Mutations in a minibinder against an Enterobacteriaceae phage protein

A threonine on a strand of the target, a phage protein from Enterobacteriaceae, offered both its backbone and its side chain for hydrogen bonding amid largely hydrophobic neighbors. The starting design, a 65-residue minibinder, laid helix 3 along that strand and helix 2 against an adjoining nonpolar patch. All structures and binding effects described here came from prediction, and none was measured.

Target sequence: MAESVIKDNAVMHQKKYPKGCLFKSLQLRTSMRDMPFIYRVEMISKTNDSVTMGFRKSPGEAERLYNDIASLSPSEIESAFGSMA

Starting binder sequence: SEIEELIDFVDEVVGGDPKKRRWVLRFIRFLMRISGEPIDEDLLRELKVSVRDFLRLINKFRKAQ

This is the structural model for those sequences.
């Protein structure tokens, strides 16, 4: 295994949502197949499907995006998605 | 412009379904609000990926009903 500065598919940050929320988690991970936008912020559904919330070229910008989304309440997230039900 | 291209993309992927159009546009407004950036080529590319993921999820919810 070749060691690099950036590992593919590495979870850098993760937040789990309470039971009953629309999504089970939010994560920031790397995805080398999406170069140059290798830092991906995504919501993970209860069926393990991902919804891309955004991606960035730099880890600092990606962490900012992750933190902004992580600061949203479950009800704020549900407002963005809830009318699907 | 990027806005015009975004609207054309939305109309292409929702296939004339007015409910999907409403859901997708609400989702886009949400993403643009949290992005805080004016739409450019990079954000447009990002929004297209997010919309495709979102539609995939919507289609699964409707099948599970």
């Amino acid at each position: 295994m070749a060691e690099s500065v950036i590992k593919d598919n590495a979870v850098m940050h993760q937040k789990k949502y309470p039971k009953g929320c629309l999504f089970k988690s939010l994560q920031l991970r790397t995805s080398m197949r999406d170069m140059p936008f290798i830092y991906r912020v995504e919501m993970i559904s209860k069926t393990n499907d991902s919804v891309t919330m955004g991606f960035r070229k730099s880890p600092g910008e990606a962490e900012r995006l992750y933190n902004d989304i992580a600061s949203l309440s479950p009800s704020e997230i549900e407002s963005a998605f809830g009318s699907m039900a | 412009s990027e806005i015009e291209e975004l609207i054309d993309f939305v109309d292409e992927v929702v296939g004339g379904d007015p409910k999907k159009r409403r859901w997708v546009l609400r989702f886009i407004r949400f993403l643009m609000r949290i992005s805080g950036e004016p739409i450019d080529e990079d954000l447009l590319r990002e929004l297209k990926v997010s919309v495709r993921d979102f539609l995939r999820l919507i289609n699964k919810f409707r099948k599970a009903q």

That threonine was target T52. Each trial mutated the reference, meaning the best design up to that point, and was compared with it. Mutations always refer to the binder, and target residues are identified as such.

1. E46->Q, in helix 3, was computed to be favorable. The glutamate had rested against target G54 and F55 and formed a salt bridge with target R56. Glutamine kept that packing, met the arginine through a hydrogen bond instead, and also bonded to the backbone of target M53. An amide can donate hydrogen bonds where a carboxylate only accepts them, which may have suited the exposed backbone of this strand. The mutant became the reference.

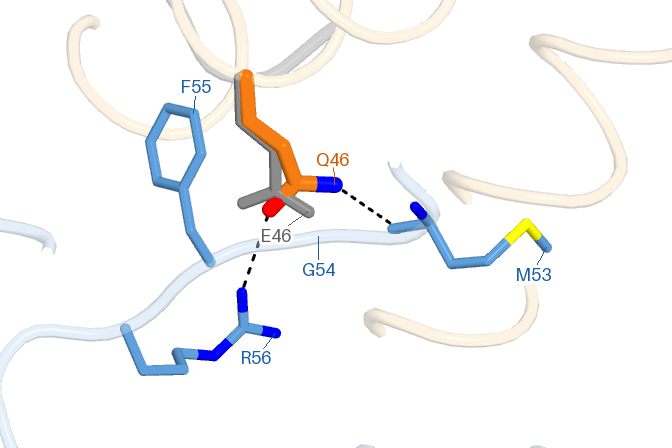
E46->Q beside target M53, G54, F55 and R56, with the old side chain in gray, the new one in orange and target residues in blue. These views use one predicted model apiece and draw its polar contacts as dashes; the description keeps to bonds found in a majority of the models.

2. S50->L, a turn further along helix 3, scored far below the reference. The serine had hydrogen-bonded to the backbone of target T52. Leucine traded that bond for packing against target T52, M53, G54 and F55, while binder D42, V49 and D53 lost their packing with target F37, T52 and V51, respectively. The larger side chain probably pushed the helix out of its close fit with the strand. Serine was retained.

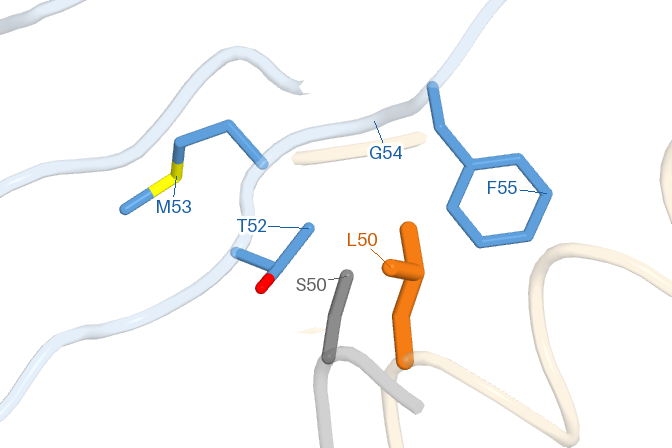
S50->L with target T52, M53, G54 and F55.

3. With D42->E and S50->F together in helix 3, the modelled interface deteriorated sharply. Glutamate touched target F37 as aspartate had. Phenylalanine lay against target V51 but could not replace the serine's bond to the target T52 backbone. On helix 2, binder F27 lost target V51 and binder F30 lost target M53, although binder L57 gained target S45. The previous trial made position 50 the likelier cause, but this pair did not separate the effects, and it was dropped.

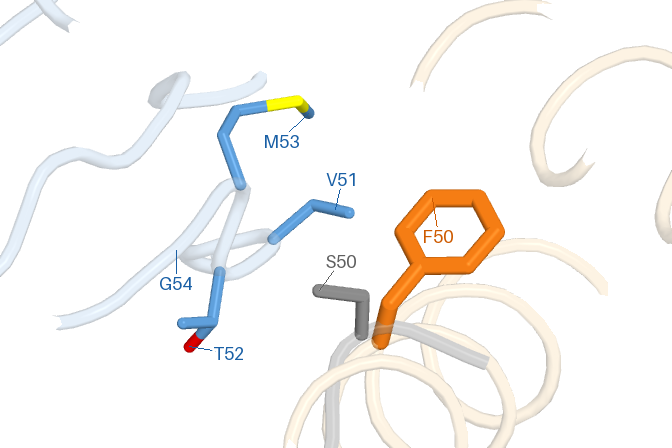
S50->F with target V51, T52, M53 and G54.

4. F54->V, in helix 3, scored about level with the reference. The phenylalanine had reached target F81 and M84, whereas valine reached only the former. Binder W23 picked up target F81 and binder L57 picked up target S45 and D49, while binder F27 and L31 came away from target M53, and F27 from target V51 too. These gains and losses may have offset each other. The reference stayed as it was.

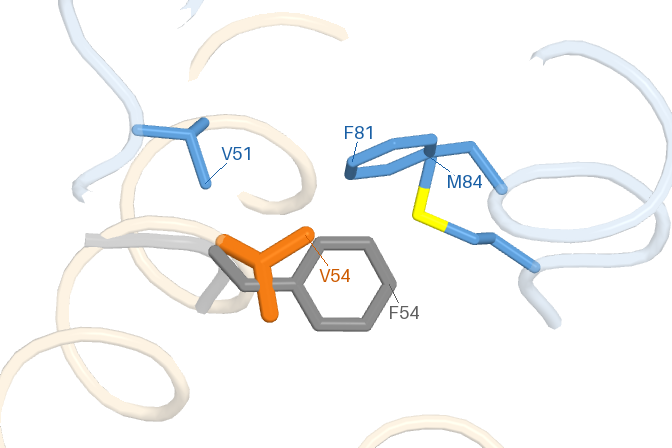
F54->V near target V51, F81 and M84.

5. The predicted effect of F30->V, in helix 2, was neutral. The ring had spanned target M53, L72 and A80, and valine kept only the alanine contact. Binder R26 also settled against target A80, and binder L57 against target S45, which perhaps compensated for the smaller side chain. The mutation was not carried forward.

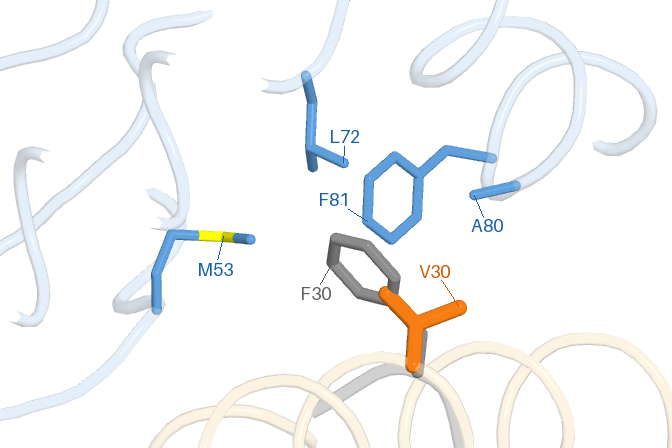
F30->V near target M53, L72, A80 and F81.

6. E12->R, in helix 1, left the modelled interface essentially unchanged. Neither side chain made lasting contact with the target, which probably explains why even a charge reversal mattered so little. The reference kept its glutamate.

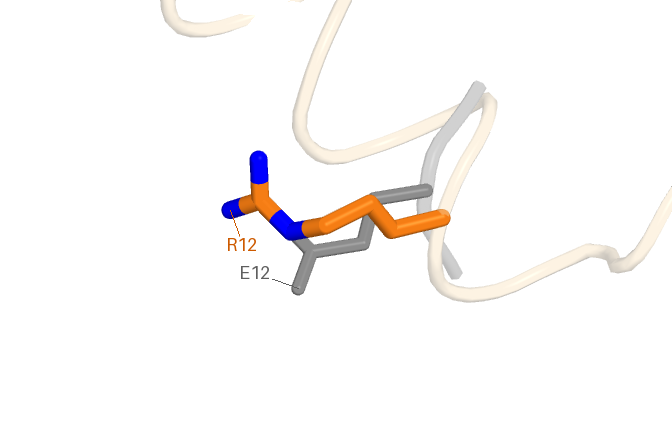
E12->R, with no target residue near enough to be drawn.

7. Q46->F and D53->I, both in helix 3, were computed to be strongly unfavorable. In the reference, the glutamine had hydrogen-bonded to target M53 and R56, and the aspartate had lain against target V51 while bonding to both the backbone and side chain of target T52. The mutant could not be placed reliably on the target, so its contacts were unknown. Neither new side chain can hydrogen-bond, a plausible reason for the loss, though the share of each remained unresolved. Both were discarded.

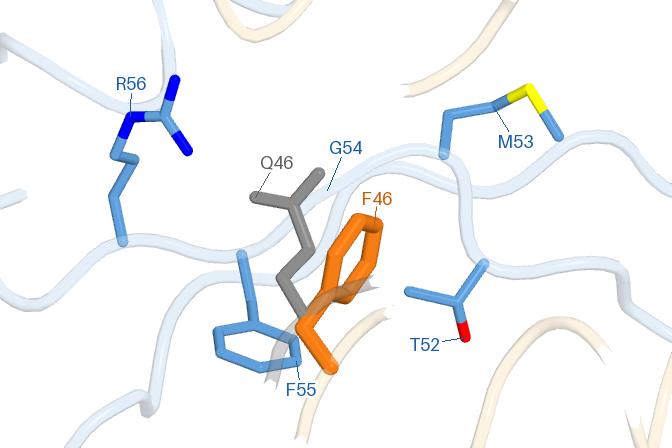
Q46->F with target T52, M53, G54, F55 and R56.

8. R45->E, in helix 3, was computed to make no appreciable difference. Arginine had leaned on target F37, a loop residue, and glutamate found no stable partner. The arginine's contact therefore seemed to contribute little, and the reference was unchanged.

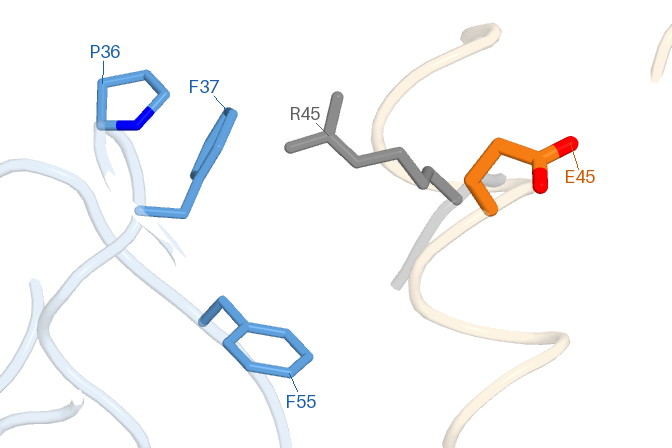
R45->E near target P36, F37 and F55.

9. F61->A, late in helix 3, scored about the same as the reference. The ring had packed against target M84, which alanine only grazed. Binder F54 and I58 had also contacted that methionine in the starting design, so a large side chain here may have been partly redundant. Alanine was not adopted.

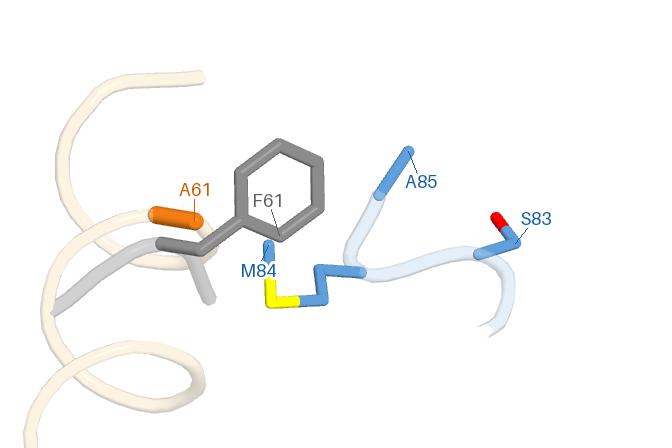
F61->A beside target S83, M84 and A85.

10. For K19->R, in helix 2, the predicted effect was negligible. The exchange preserved a positive charge at a position where neither residue engaged the target consistently. Lysine stayed.

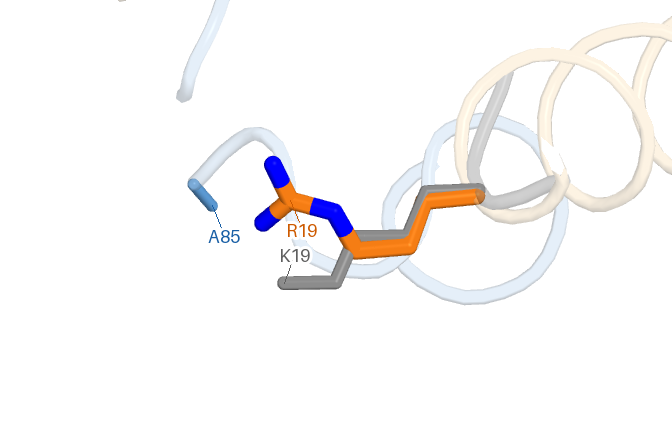
K19->R with target A85.

11. The helix 2 pair R26->Q and F27->H scored below the reference. Arginine had only brushed target S79, A80 and G82, and glutamine still brushed the first two. The phenylalanine had sat among target V51, M53 and F81, of which histidine retained only F81. A smaller, more polar ring probably filled this hydrophobic patch less well, although the mutations were not tested apart. Neither was kept.

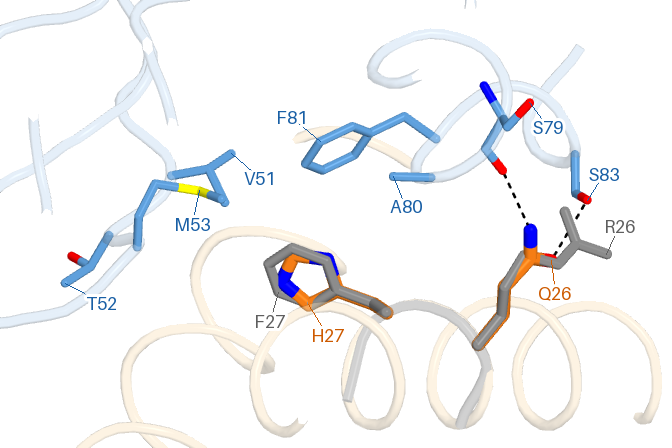
R26->Q and F27->H with target V51, M53, S79, A80 and F81.

12. The modelled interface improved with F54->H and F61->I, both in helix 3. Histidine stayed against target F81 but gave up target M84, while isoleucine preserved the contact that binder F61 had made with that methionine. These contacts did not explain the gain. Valine at 54 and alanine at 61 had each been neutral, suggesting that neither position needed phenylalanine, but neither new residue could be credited alone. Both entered the reference, joining Q46.

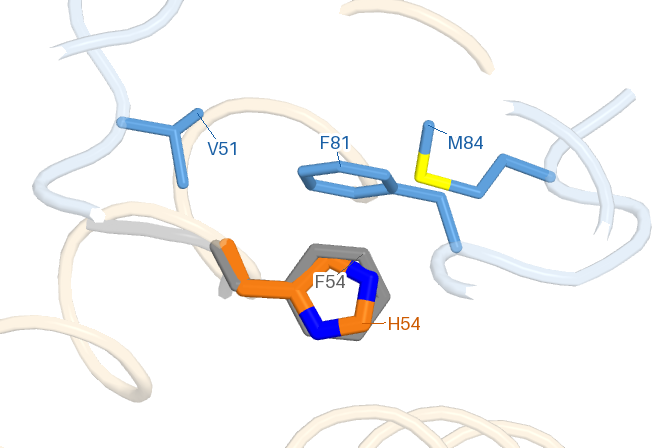
F54->H near target V51, F81 and M84.

13. D42->L with R45->V, early in helix 3, had a negative predicted effect. Leucine packed against target F37 as aspartate had. The arginine in this reference had only skimmed target F37 and F55, and valine skimmed just the latter. Further away, binder F27 lost target V51 and M53, as position 27 had in trial 11. The pair may have shifted how helix 2 sat, though the responsible mutation was not isolated. The reference stood.

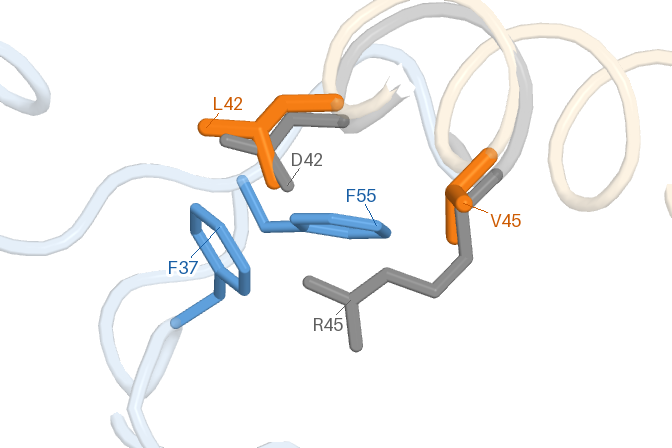
D42->L and R45->V beside target F37 and F55.

14. S50->E, in helix 3, was computed to be highly unfavorable. It removed the hydroxyl that had bonded to the target T52 backbone, and no dependable binding arrangement emerged. Aliphatic, aromatic and charged replacements had now all appeared in designs far below the reference, which suggested that this position needed a small hydrogen-bonding side chain. Serine again remained.

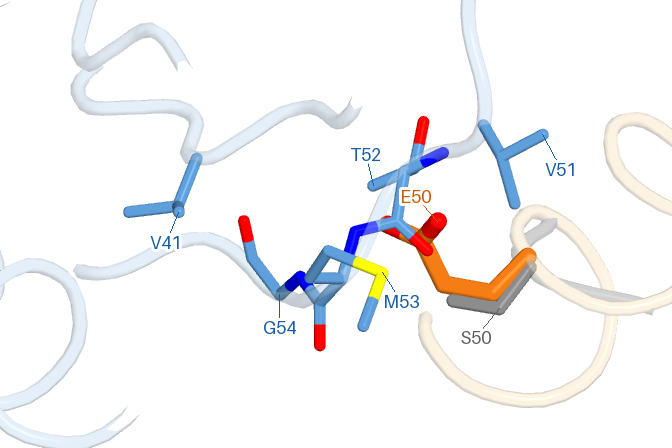
S50->E laid onto the earlier design's pose, with target V41, V51, T52, M53 and G54.

15. The modelled interface deteriorated with D53->E, in helix 3. Glutamate kept the aspartate's packing on target V51 and its hydrogen bonds to target T52, and even added a salt bridge with target R40. However, binder V49 lost contact with target T52. Making the same bonds with a longer side chain may have displaced the helix enough to outweigh the new charge pair. The mutation was set aside.

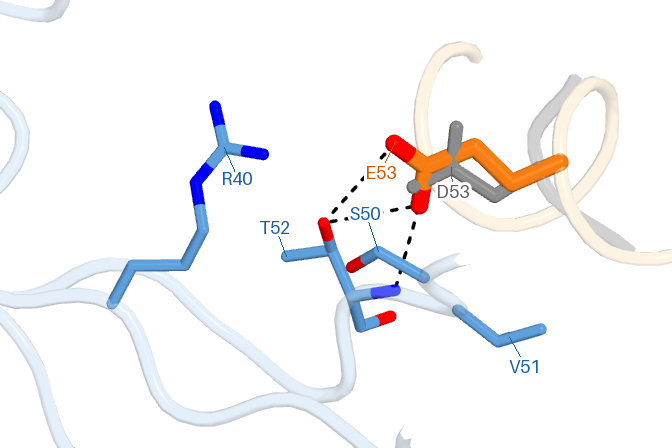
D53->E with target R40, S50, V51 and T52.

16. D53->P, at the same position, had a large negative predicted effect. The mutant's placement on the target was too uncertain for contacts to be assigned. Proline cannot reproduce the aspartate's hydrogen bonds to target T52, and it also tends to kink a helix, so either property could have contributed. Aspartate was retained.

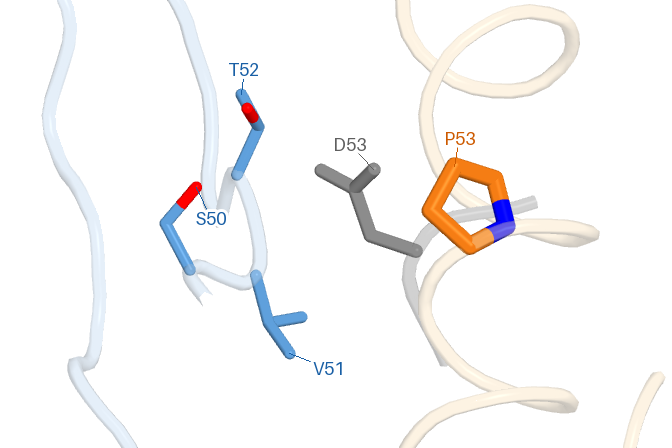
D53->P with target S50, V51 and T52.

17. D42->N, in helix 3, scored on a par with the reference. Asparagine preserved the contact with target F37, and binder Q46 gained a hydrogen bond to the backbone of target F55. A negative charge at 42 thus appeared dispensable, but the mutation was not carried forward.

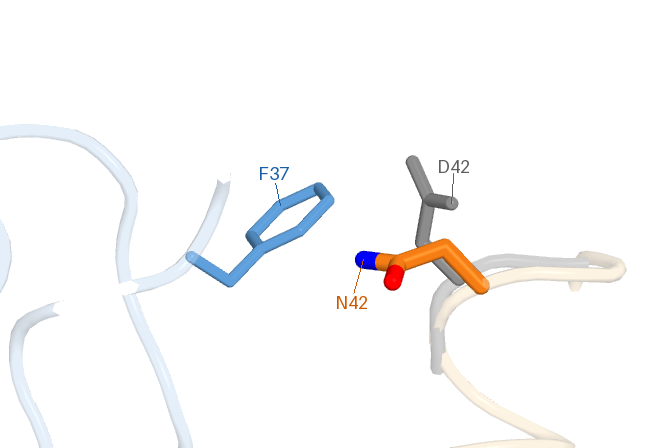
D42->N beside target F37.

18. V49->L, in helix 3, was computed to be unfavorable. Both side chains packed against target T52 and F55, so the contacts gave no clear explanation. The longer leucine possibly fitted less comfortably where the helix ran close to the strand. The reference kept valine.

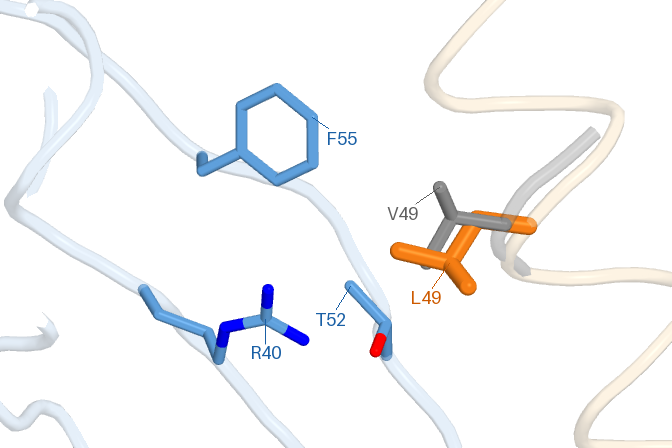
V49->L with target R40, T52 and F55.

19. D42->E, this time alone, scored above the reference. Glutamate still lay against target F37, and binder Q46 gained a hydrogen bond to the target F55 backbone. That bond had also appeared with the neutral asparagine mutation, so it was unlikely to be the whole reason. A longer polar side chain may have sat better beside the ring, a benefit presumably masked by S50->F in trial 3. The mutant became the reference.

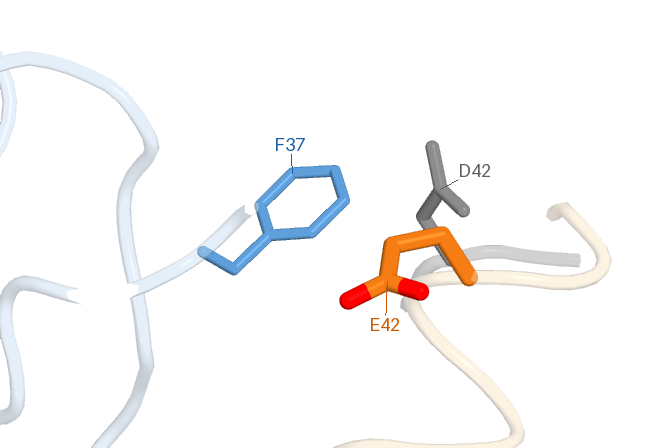
D42->E beside target F37.

The best design overall was that of trial 19, carrying D42->E, E46->Q, F54->H and F61->I. It scored far above the starting design, and its interface was predicted with confidence.

Final binder sequence: SEIEELIDFVDEVVGGDPKKRRWVLRFIRFLMRISGEPIDEELLRQLKVSVRDHLRLINKIRKAQ

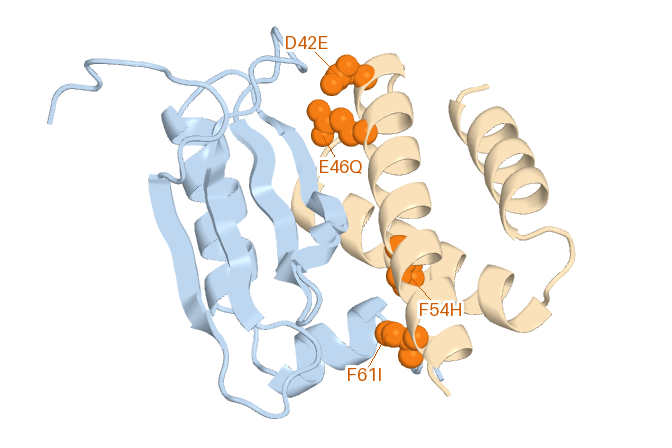
The final complex, with the target in pale blue, the binder in pale orange and the side chains that differ from the start as orange spheres.

Above all, the predictions favored a close, polar fit between helix 3 and the strand around target T52. Binder S50 and D53 supplied the hydrogen bonds, with the compact V49 packed alongside. Glutamate was preferred at 42, against target F37, and glutamine at 46, where in the final model it bonded to the backbone of target F55 in place of its earlier partners.

Around this center, the favored design covered the target's hydrophobic surface. Binder F27 met target V51, M53 and F81 and seemed best left large and nonpolar, although it was changed only as part of a pair. Binder L31, I34, L57 and I58 added packing, W23 lay along the target's terminal loop, and K60 paired with target D49, but none of these was mutated. Positions 30, 54 and 61 tolerated smaller side chains, with H54 and I61 favored in combination, while single changes at 12, 19 and 45 made little difference. The predictions argued against lengthening the side chains at 49 or 53, and most strongly against larger residues at 50, proline at 53, or nonpolar replacements at 46 and 53 together.